Designing a nanobody against a type III secretion chaperone

The site on this Succinivibrio type III secretion system chaperone poses a mixed chemical problem. Hydrophobic side chains from helices and a strand lie beside acidic residues and exposed backbone, so a binder must cover nonpolar surface while accommodating polar groups that would otherwise bond to water. All structures and binding effects here, however reasonable, are computed and have not been measured.

Target: MNAQELIKELGSNLGLELEFSEEHTCALKFGEVTVFFEEYEDKLYLICELGSSVGKEDLFPHLLSENYLGRATANAVLSHDEIKSEFMLHLILQQNITYQQFERILDNFVYTAKKYKNKLTSENMTEIEHEDNLLQVAVLKA

Starting nanobody: QVQLQESGGGLVQPGGSLRLSCAASGTINSLKSAGWYRQAPGKERELVASILSSGLKNYAESVEGRFTISRDNVKNTLYLQMNSLKPEDTAMYYCRDRRTGSWGQGTQVTVSS

Predicted complex (target, then binder):
């Protein structure tokens, strides 16, 4: 299914009429998490603002570590919007996925976004760290 | 065909709580994608809350933070927990199974002002 078809099916399953705006975007709220959907060059982007980065530049190395191999982020990408001073999460979806695959990916994205919103608003840096990736690298080399 | 039966409506004071239930009989996958709707006298039926097969939930802005949709897959039952009720919540409440398009007969909620 293409991005327009996926968004229409999501709306149908929610009992909403969803469609992209003239700017090729729409948004839905799932609890505390707002997911922005953007259609660009035949791809569907899932985008979420995770919170203010003001005074939190010391977290940037940890965010880079969280992105390593995509396992901690369920293949989503942590980033920084310098203009807005916001921590961001996004995921780029390829075309030709089923609605069931899309809904599963969306559920994982919302869960990941909630996890990072909580961790980035707390001052407990150890909760952002993940299991040692060296074990996974060692398995690949063996 | 799925058959839906709502219950748990009633008369309640402002600030009170009610829990609505919607029992489904019929197919195994009933209420996987489902929602609660309401209709006040002289108004159109409006969506209140939705739940997806994954468990993702979406709420109308007017009930966000006060109402909670949930599902018990073993009992094949959809719930709506309604807290901090206001007179404007007075309506007939319906559940819907979106896969089949089936509606229940409704349960009345009245919040006295």
């Amino acid at each position: 299914m293409n991005a327009q078809e996926l968004i229409k099916e999501l709306g149908s399953n929610l009992g909403l009429e969803l469609e992209f705006s003239e700017e090729h975007t729409c948004a839905l709220k799932f609890g505390e998490v707002t997911v922005f959907f953007e259609e660009y060059e035949d791809k569907l982007y899932l985008i979420c603002e995770l919170g203010s980065s003001v005074g939190k530049e010391d977290l940037f190395p940890h965010l880079l570590s969280e992105n390593y191999l995509g396992r901690a982020t369920a293949n989503a990408v942590l980033s920084h919007d310098e203009i807005k001073s916001e921590f961001m999460l996004h995921l780029i979806l390829q075309q030709n996925i089923t609605y069931q695959q899309f809904e599963r990916i969306l559920d994982n994205f919302v869960y990941t976004a909630k996890k990072y919103k909580n961790k980035l608003t707390s001052e407990n840096m150890t909760e952002i760290e993940h299991e040692d990736n060296l074990l996974q690298v060692a398995v690949l080399k063996a | 065909q799925v058959q839906l039966q709502e219950s748990g409506g009633g008369l309640v004071q402002p600030g009170g709580s009610l829990r609505l239930s919607c029992a489904a009989s019929g197919t195994i996958n009933s209420l996987k994608s489902a929602g609660w709707y309401r209709q006040a006298p002289g108004k159109e039926r409006e969506l209140v809350a939705s739940i997806l097969s994954s468990g993702l939930k979406n709420y109308a802005e007017s009930v966000e933070g006060r109402f909670t949709i949930s599902r018990d897959n073993v009992k094949n039952t959809l719930y709506l927990q309604m807290n901090s009720l206001k007179p404007e919540d007075t309506a007939m409440y319906y559940c819907r199974d979106r896969r089949t398009g089936s509606w229940g007969q409704g349960t009345q909620v009245t919040v006295s002002s």

Numbering runs sequentially along each chain, not by an antibody scheme. At the start, the binder's CDR2 loop lies against target Leu14, Phe30 and the helix carrying Glu103 and Asp107. Binder Ser33, Ser50 and Arg98 hydrogen-bond to the target backbone at Asn13 and Leu14, while framework Leu47 rests on target Gly15 and Leu16. Each round makes one binder mutation in the working design, the best so far.

1. The first round, p.Leu56Lys, gives a far poorer predicted binder. The original CDR2 leucine sits against target Phe30, Leu106, Asp107 and Val110; with lysine, no reliable complex emerges. A flexible, charged chain probably suits this largely nonpolar patch badly, despite the nearby aspartate.

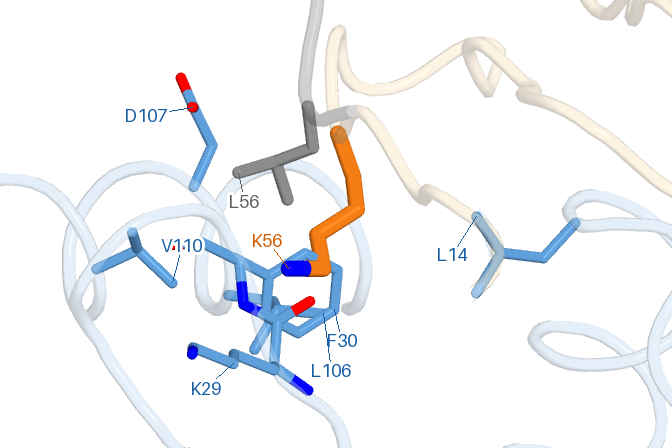
The p.Leu56Lys variant laid onto the earlier pose near target Phe30, Leu106 and Val110, with the old side chain gray, the new one orange and target residues blue. Throughout, dashed lines are the polar contacts of just the one model drawn; a bond that most other predictions lack is treated as absent in the text.

2. With p.Leu56Ile, the design comes out far behind in the prediction, and its placement becomes uncertain. Isoleucine is as hydrophobic as leucine but branches closer to the backbone. That suggests the fit against target Phe30 and Leu106 depends on shape as well as greasiness.

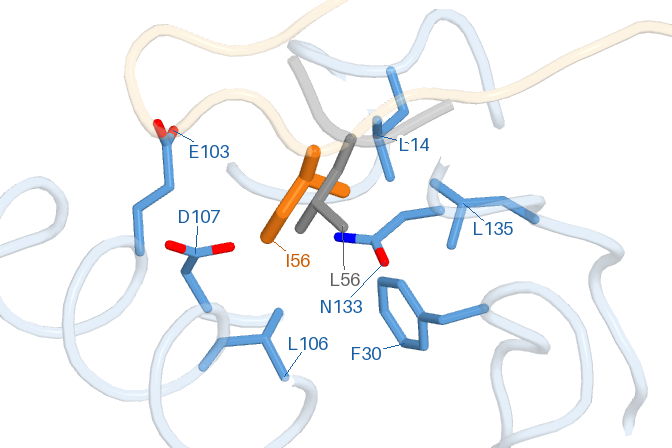
Close-up of p.Leu56Ile with target Phe30, Glu103, Leu106 and Asp107.

3. Elsewhere in CDR2, p.Leu52Lys makes a much poorer predicted binder. Leu52 lies against target Asn13, Leu14 and Glu103, whereas the lysine variant has no dependable pose. Any attraction to Glu103 apparently cannot repay the loss of nonpolar cover over Leu14.

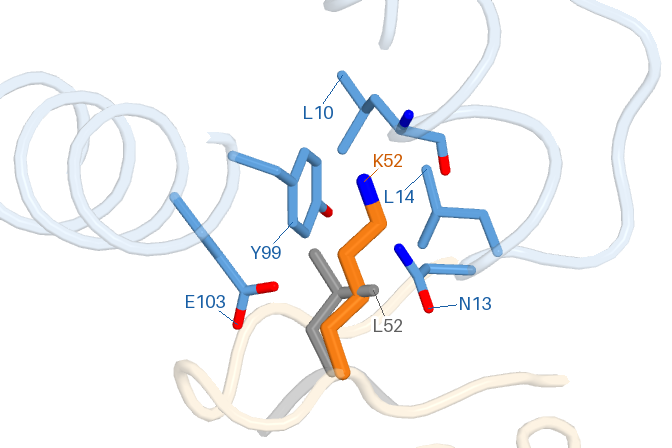
The p.Leu52Lys variant laid onto the earlier pose beside target Asn13, Leu14 and Glu103.

4. The mutation p.Ser54Asp falls far behind in the prediction. This CDR2 serine hydrogen-bonds to target Glu103 through both side chain and backbone, and touches Asp107. The variant cannot be placed with confidence, plausibly because its new carboxylate is repelled by those two acids.

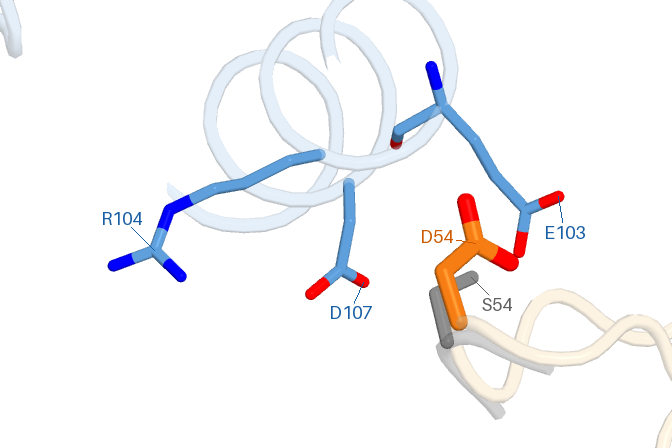
The p.Ser54Asp variant laid onto the earlier pose beside target Glu103, Arg104 and Asp107.

5. A far poorer predicted binder results from p.Leu56Phe. No convincing arrangement replaces the leucine's contacts with target Phe30, Leu106 and Val110. The ring keeps the position nonpolar, but may be too broad and rigid for the space.

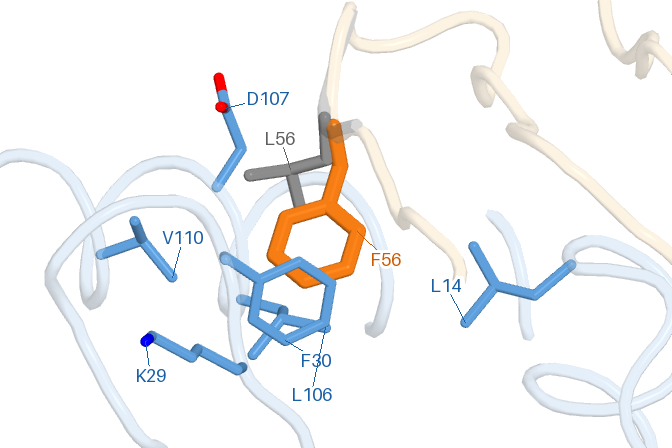
The p.Leu56Phe variant laid onto the earlier pose among target Phe30, Leu106 and Val110.

6. In CDR3, p.Arg98Trp comes out far behind in the prediction. Arg98 lies along target Asn13, Leu14 and Gly15, hydrogen-bonding to the backbone of the first two. The tryptophan complex is too uncertain to interpret, but a stiff indole is unlikely to match arginine's reach and array of donors.

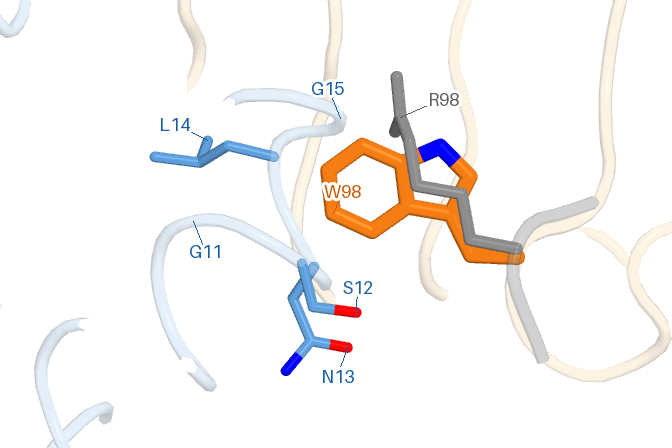
The p.Arg98Trp variant laid onto the earlier pose along target Asn13, Leu14 and Gly15.

7. With p.Asn58Tyr, the nanobody is a better predicted binder. The CDR2 asparagine's hydrogen bond to the backbone of target Lys29 gives way to tyrosine packing against Leu14, Leu16 and Leu28. Covering these leucines is probably worth more than the lost bond. Binder Ser33 also gains a hydrogen bond to target Asn13, while binder Leu47 loses contact with Gly15. Tyr58 enters the working design.

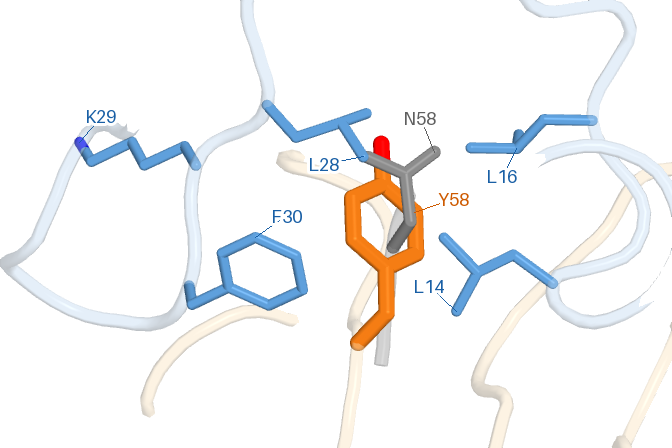
Close-up of p.Asn58Tyr with target Leu14, Leu16, Leu28 and Lys29.

8. The next round, p.Ser54Thr, finishes about level in the prediction. Threonine loses the serine's hydrogen bonds to target Glu103, but still touches Glu103 and Asp107 and now reaches Arg104. The added packing may offset the lost bonds. Ser54 stays.

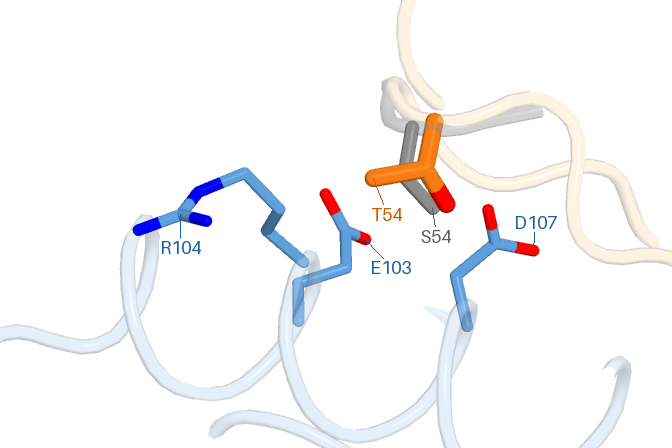
Close-up of p.Ser54Thr with target Glu103, Arg104 and Asp107.

9. Introducing p.Leu56Arg yields a much poorer predicted binder, with no trustworthy pose. Arginine could in principle pair with target Asp107, but it gives up the compact leucine against Phe30, Leu106 and Val110. As with lysine, both shape and charge seem ill suited.

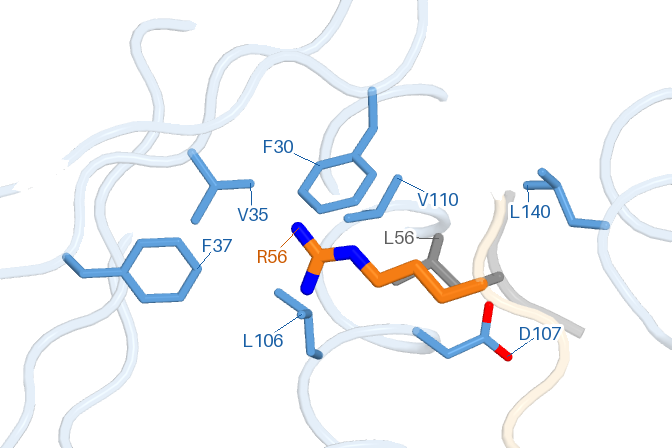
The p.Leu56Arg variant laid onto the earlier pose near target Phe30, Leu106, Asp107 and Val110.

10. The p.Ser54Arg variant comes out behind in the prediction. It keeps the backbone hydrogen bond to target Glu103 and touches Arg104 and Asp107, but loses the side-chain bond and packing with Glu103 and forms no salt bridge. Binder Leu56 also loses contact with Asp107. Taken with aspartate and threonine, this suggests that position 54 prefers a small, neutral residue.

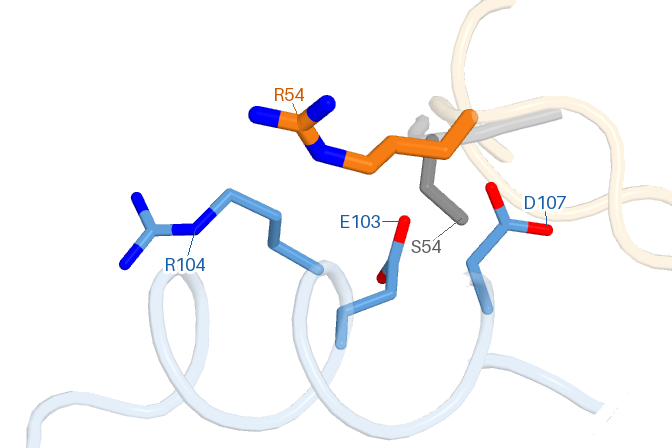
Close-up of p.Ser54Arg with target Glu103, Arg104 and Asp107.

11. One position along CDR2, p.Gly55Arg comes out ahead in the prediction. Glycine makes no lasting contact, whereas arginine forms a salt bridge with target Asp107 and lies against Tyr111. The pose shifts: binder Ser53 gains a hydrogen bond to Asp107, and binder Leu47 regains Gly15. Binder Ser53 and Ser54 lose their backbone bonds to Glu103, and Ser33 loses its recently gained bond to Asn13. The salt bridge is a likely source of the gain, though the rearrangement may contribute. Arg55 joins Tyr58 in the working design.

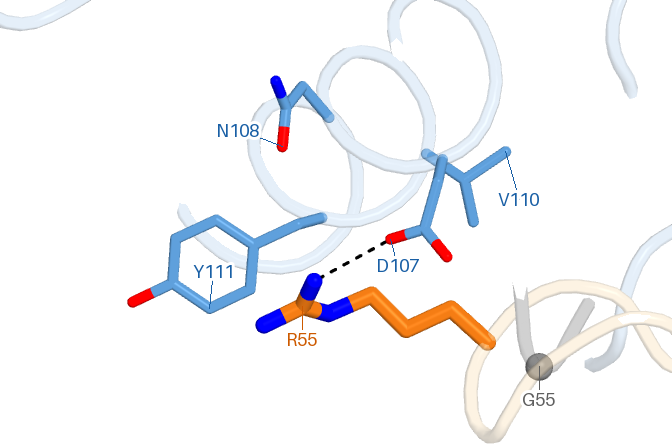
Close-up of p.Gly55Arg, with the old binder laid onto the new pose, beside target Asp107 and Tyr111.

12. The mutation p.Leu52Glu produces a far poorer predicted binder, whose position on the target is unresolved. It replaces the leucine covering target Asn13, Leu14 and Glu103 with an acid that may repel Glu103. Since lysine also fares badly, the shared cause is probably the loss of nonpolar packing.

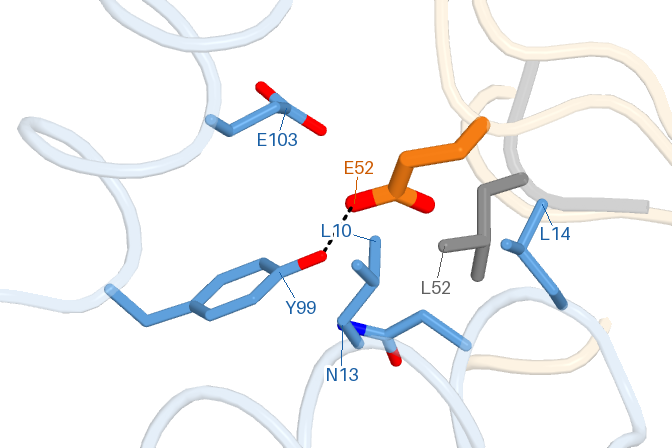
Close-up of p.Leu52Glu with target Asn13, Leu14 and Glu103.

13. In CDR1, p.Asn29Asp leaves predicted binding essentially unchanged. Neither asparagine nor aspartate makes a persistent target contact, so the new charge seems to have little to act on. The working design keeps Asn29.

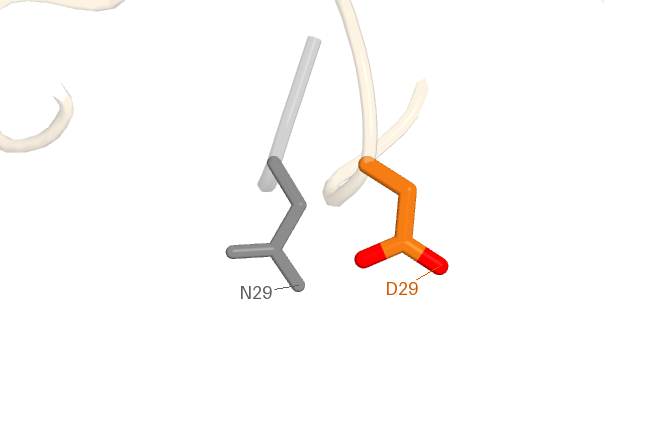
Close-up of p.Asn29Asp, with no target residue near enough to draw.

14. With p.Leu56Thr, the design drops far behind in the prediction and has no well-defined complex. Threonine is shorter and more polar than leucine, and probably cannot fill the space against target Phe30, Leu106 and Val110. Like isoleucine, it also branches next to the backbone.

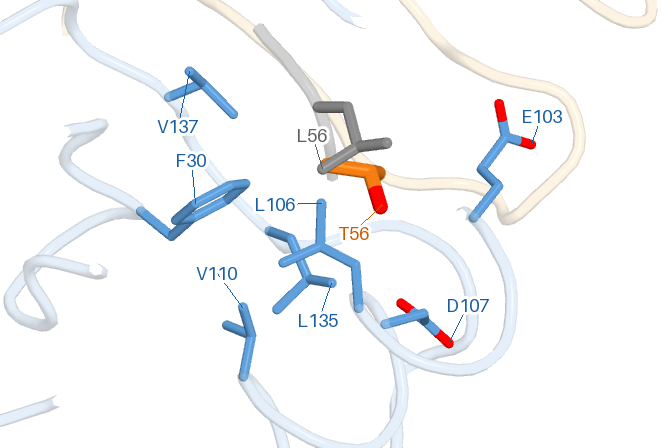
Close-up of p.Leu56Thr with target Phe30, Leu106, Asp107 and Val110.

15. The CDR1 mutation p.Ser30Ala is neither a better nor a poorer predicted binder. Neither side chain engages the target steadily. Binder Tyr58 loses contact with target Leu28, without evident cost, and the mutation is not kept.

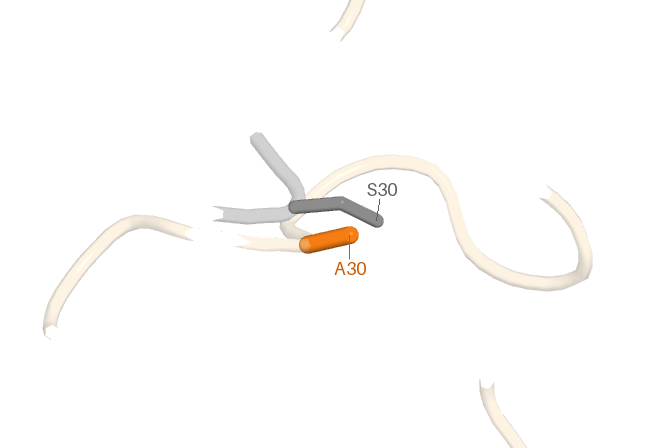
Close-up of p.Ser30Ala, with no target residue near enough to draw.

The best design overall carries p.Asn58Tyr and p.Gly55Arg. It is a far better predicted binder than the starting nanobody, and its interface is modelled with confidence.

Final nanobody: QVQLQESGGGLVQPGGSLRLSCAASGTINSLKSAGWYRQAPGKERELVASILSSRLKYYAESVEGRFTISRDNVKNTLYLQMNSLKPEDTAMYYCRDRRTGSWGQGTQVTVSS

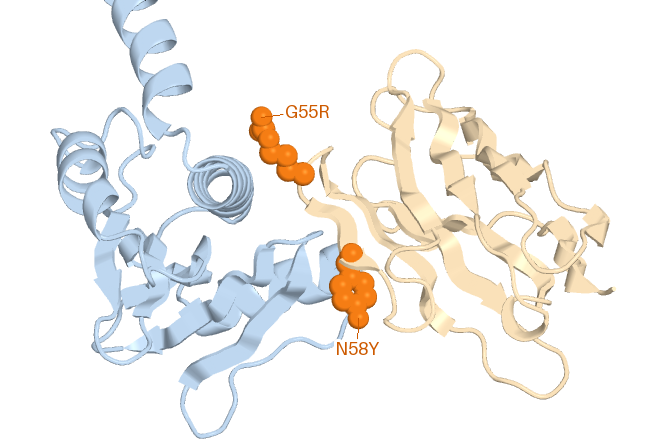
The whole final complex, with the target pale blue, the binder pale orange and the mutated side chains Arg55 and Tyr58 as orange spheres.

For this target, the predictions favor closely fitted hydrophobic packing with well-placed polar partners around it. Binder position 56 wants leucine against target Phe30, Leu106 and Val110, and position 52 wants to stay nonpolar over Leu14. An aromatic tyrosine at 58 covers target Leu16 and Leu28, while arginine at 55 pairs with Asp107 and rests on Tyr111. Binder Arg98 is best kept along the target backbone around Leu14. Binder Ser33, Leu47, Ser50 and Ser53 also contribute contacts, though none is tested by mutation.

The predictions disfavor charge at binder positions 52, 54 and 56, tryptophan at 98, and even conservative replacements for Leu56. Position 54 is best left small and neutral, and the changes tried at 29 and 30 offer nothing. An acidic neighbor on the target is not reason enough to add a positive charge: it pays here only at 55, where it reaches its partner without replacing a useful side chain.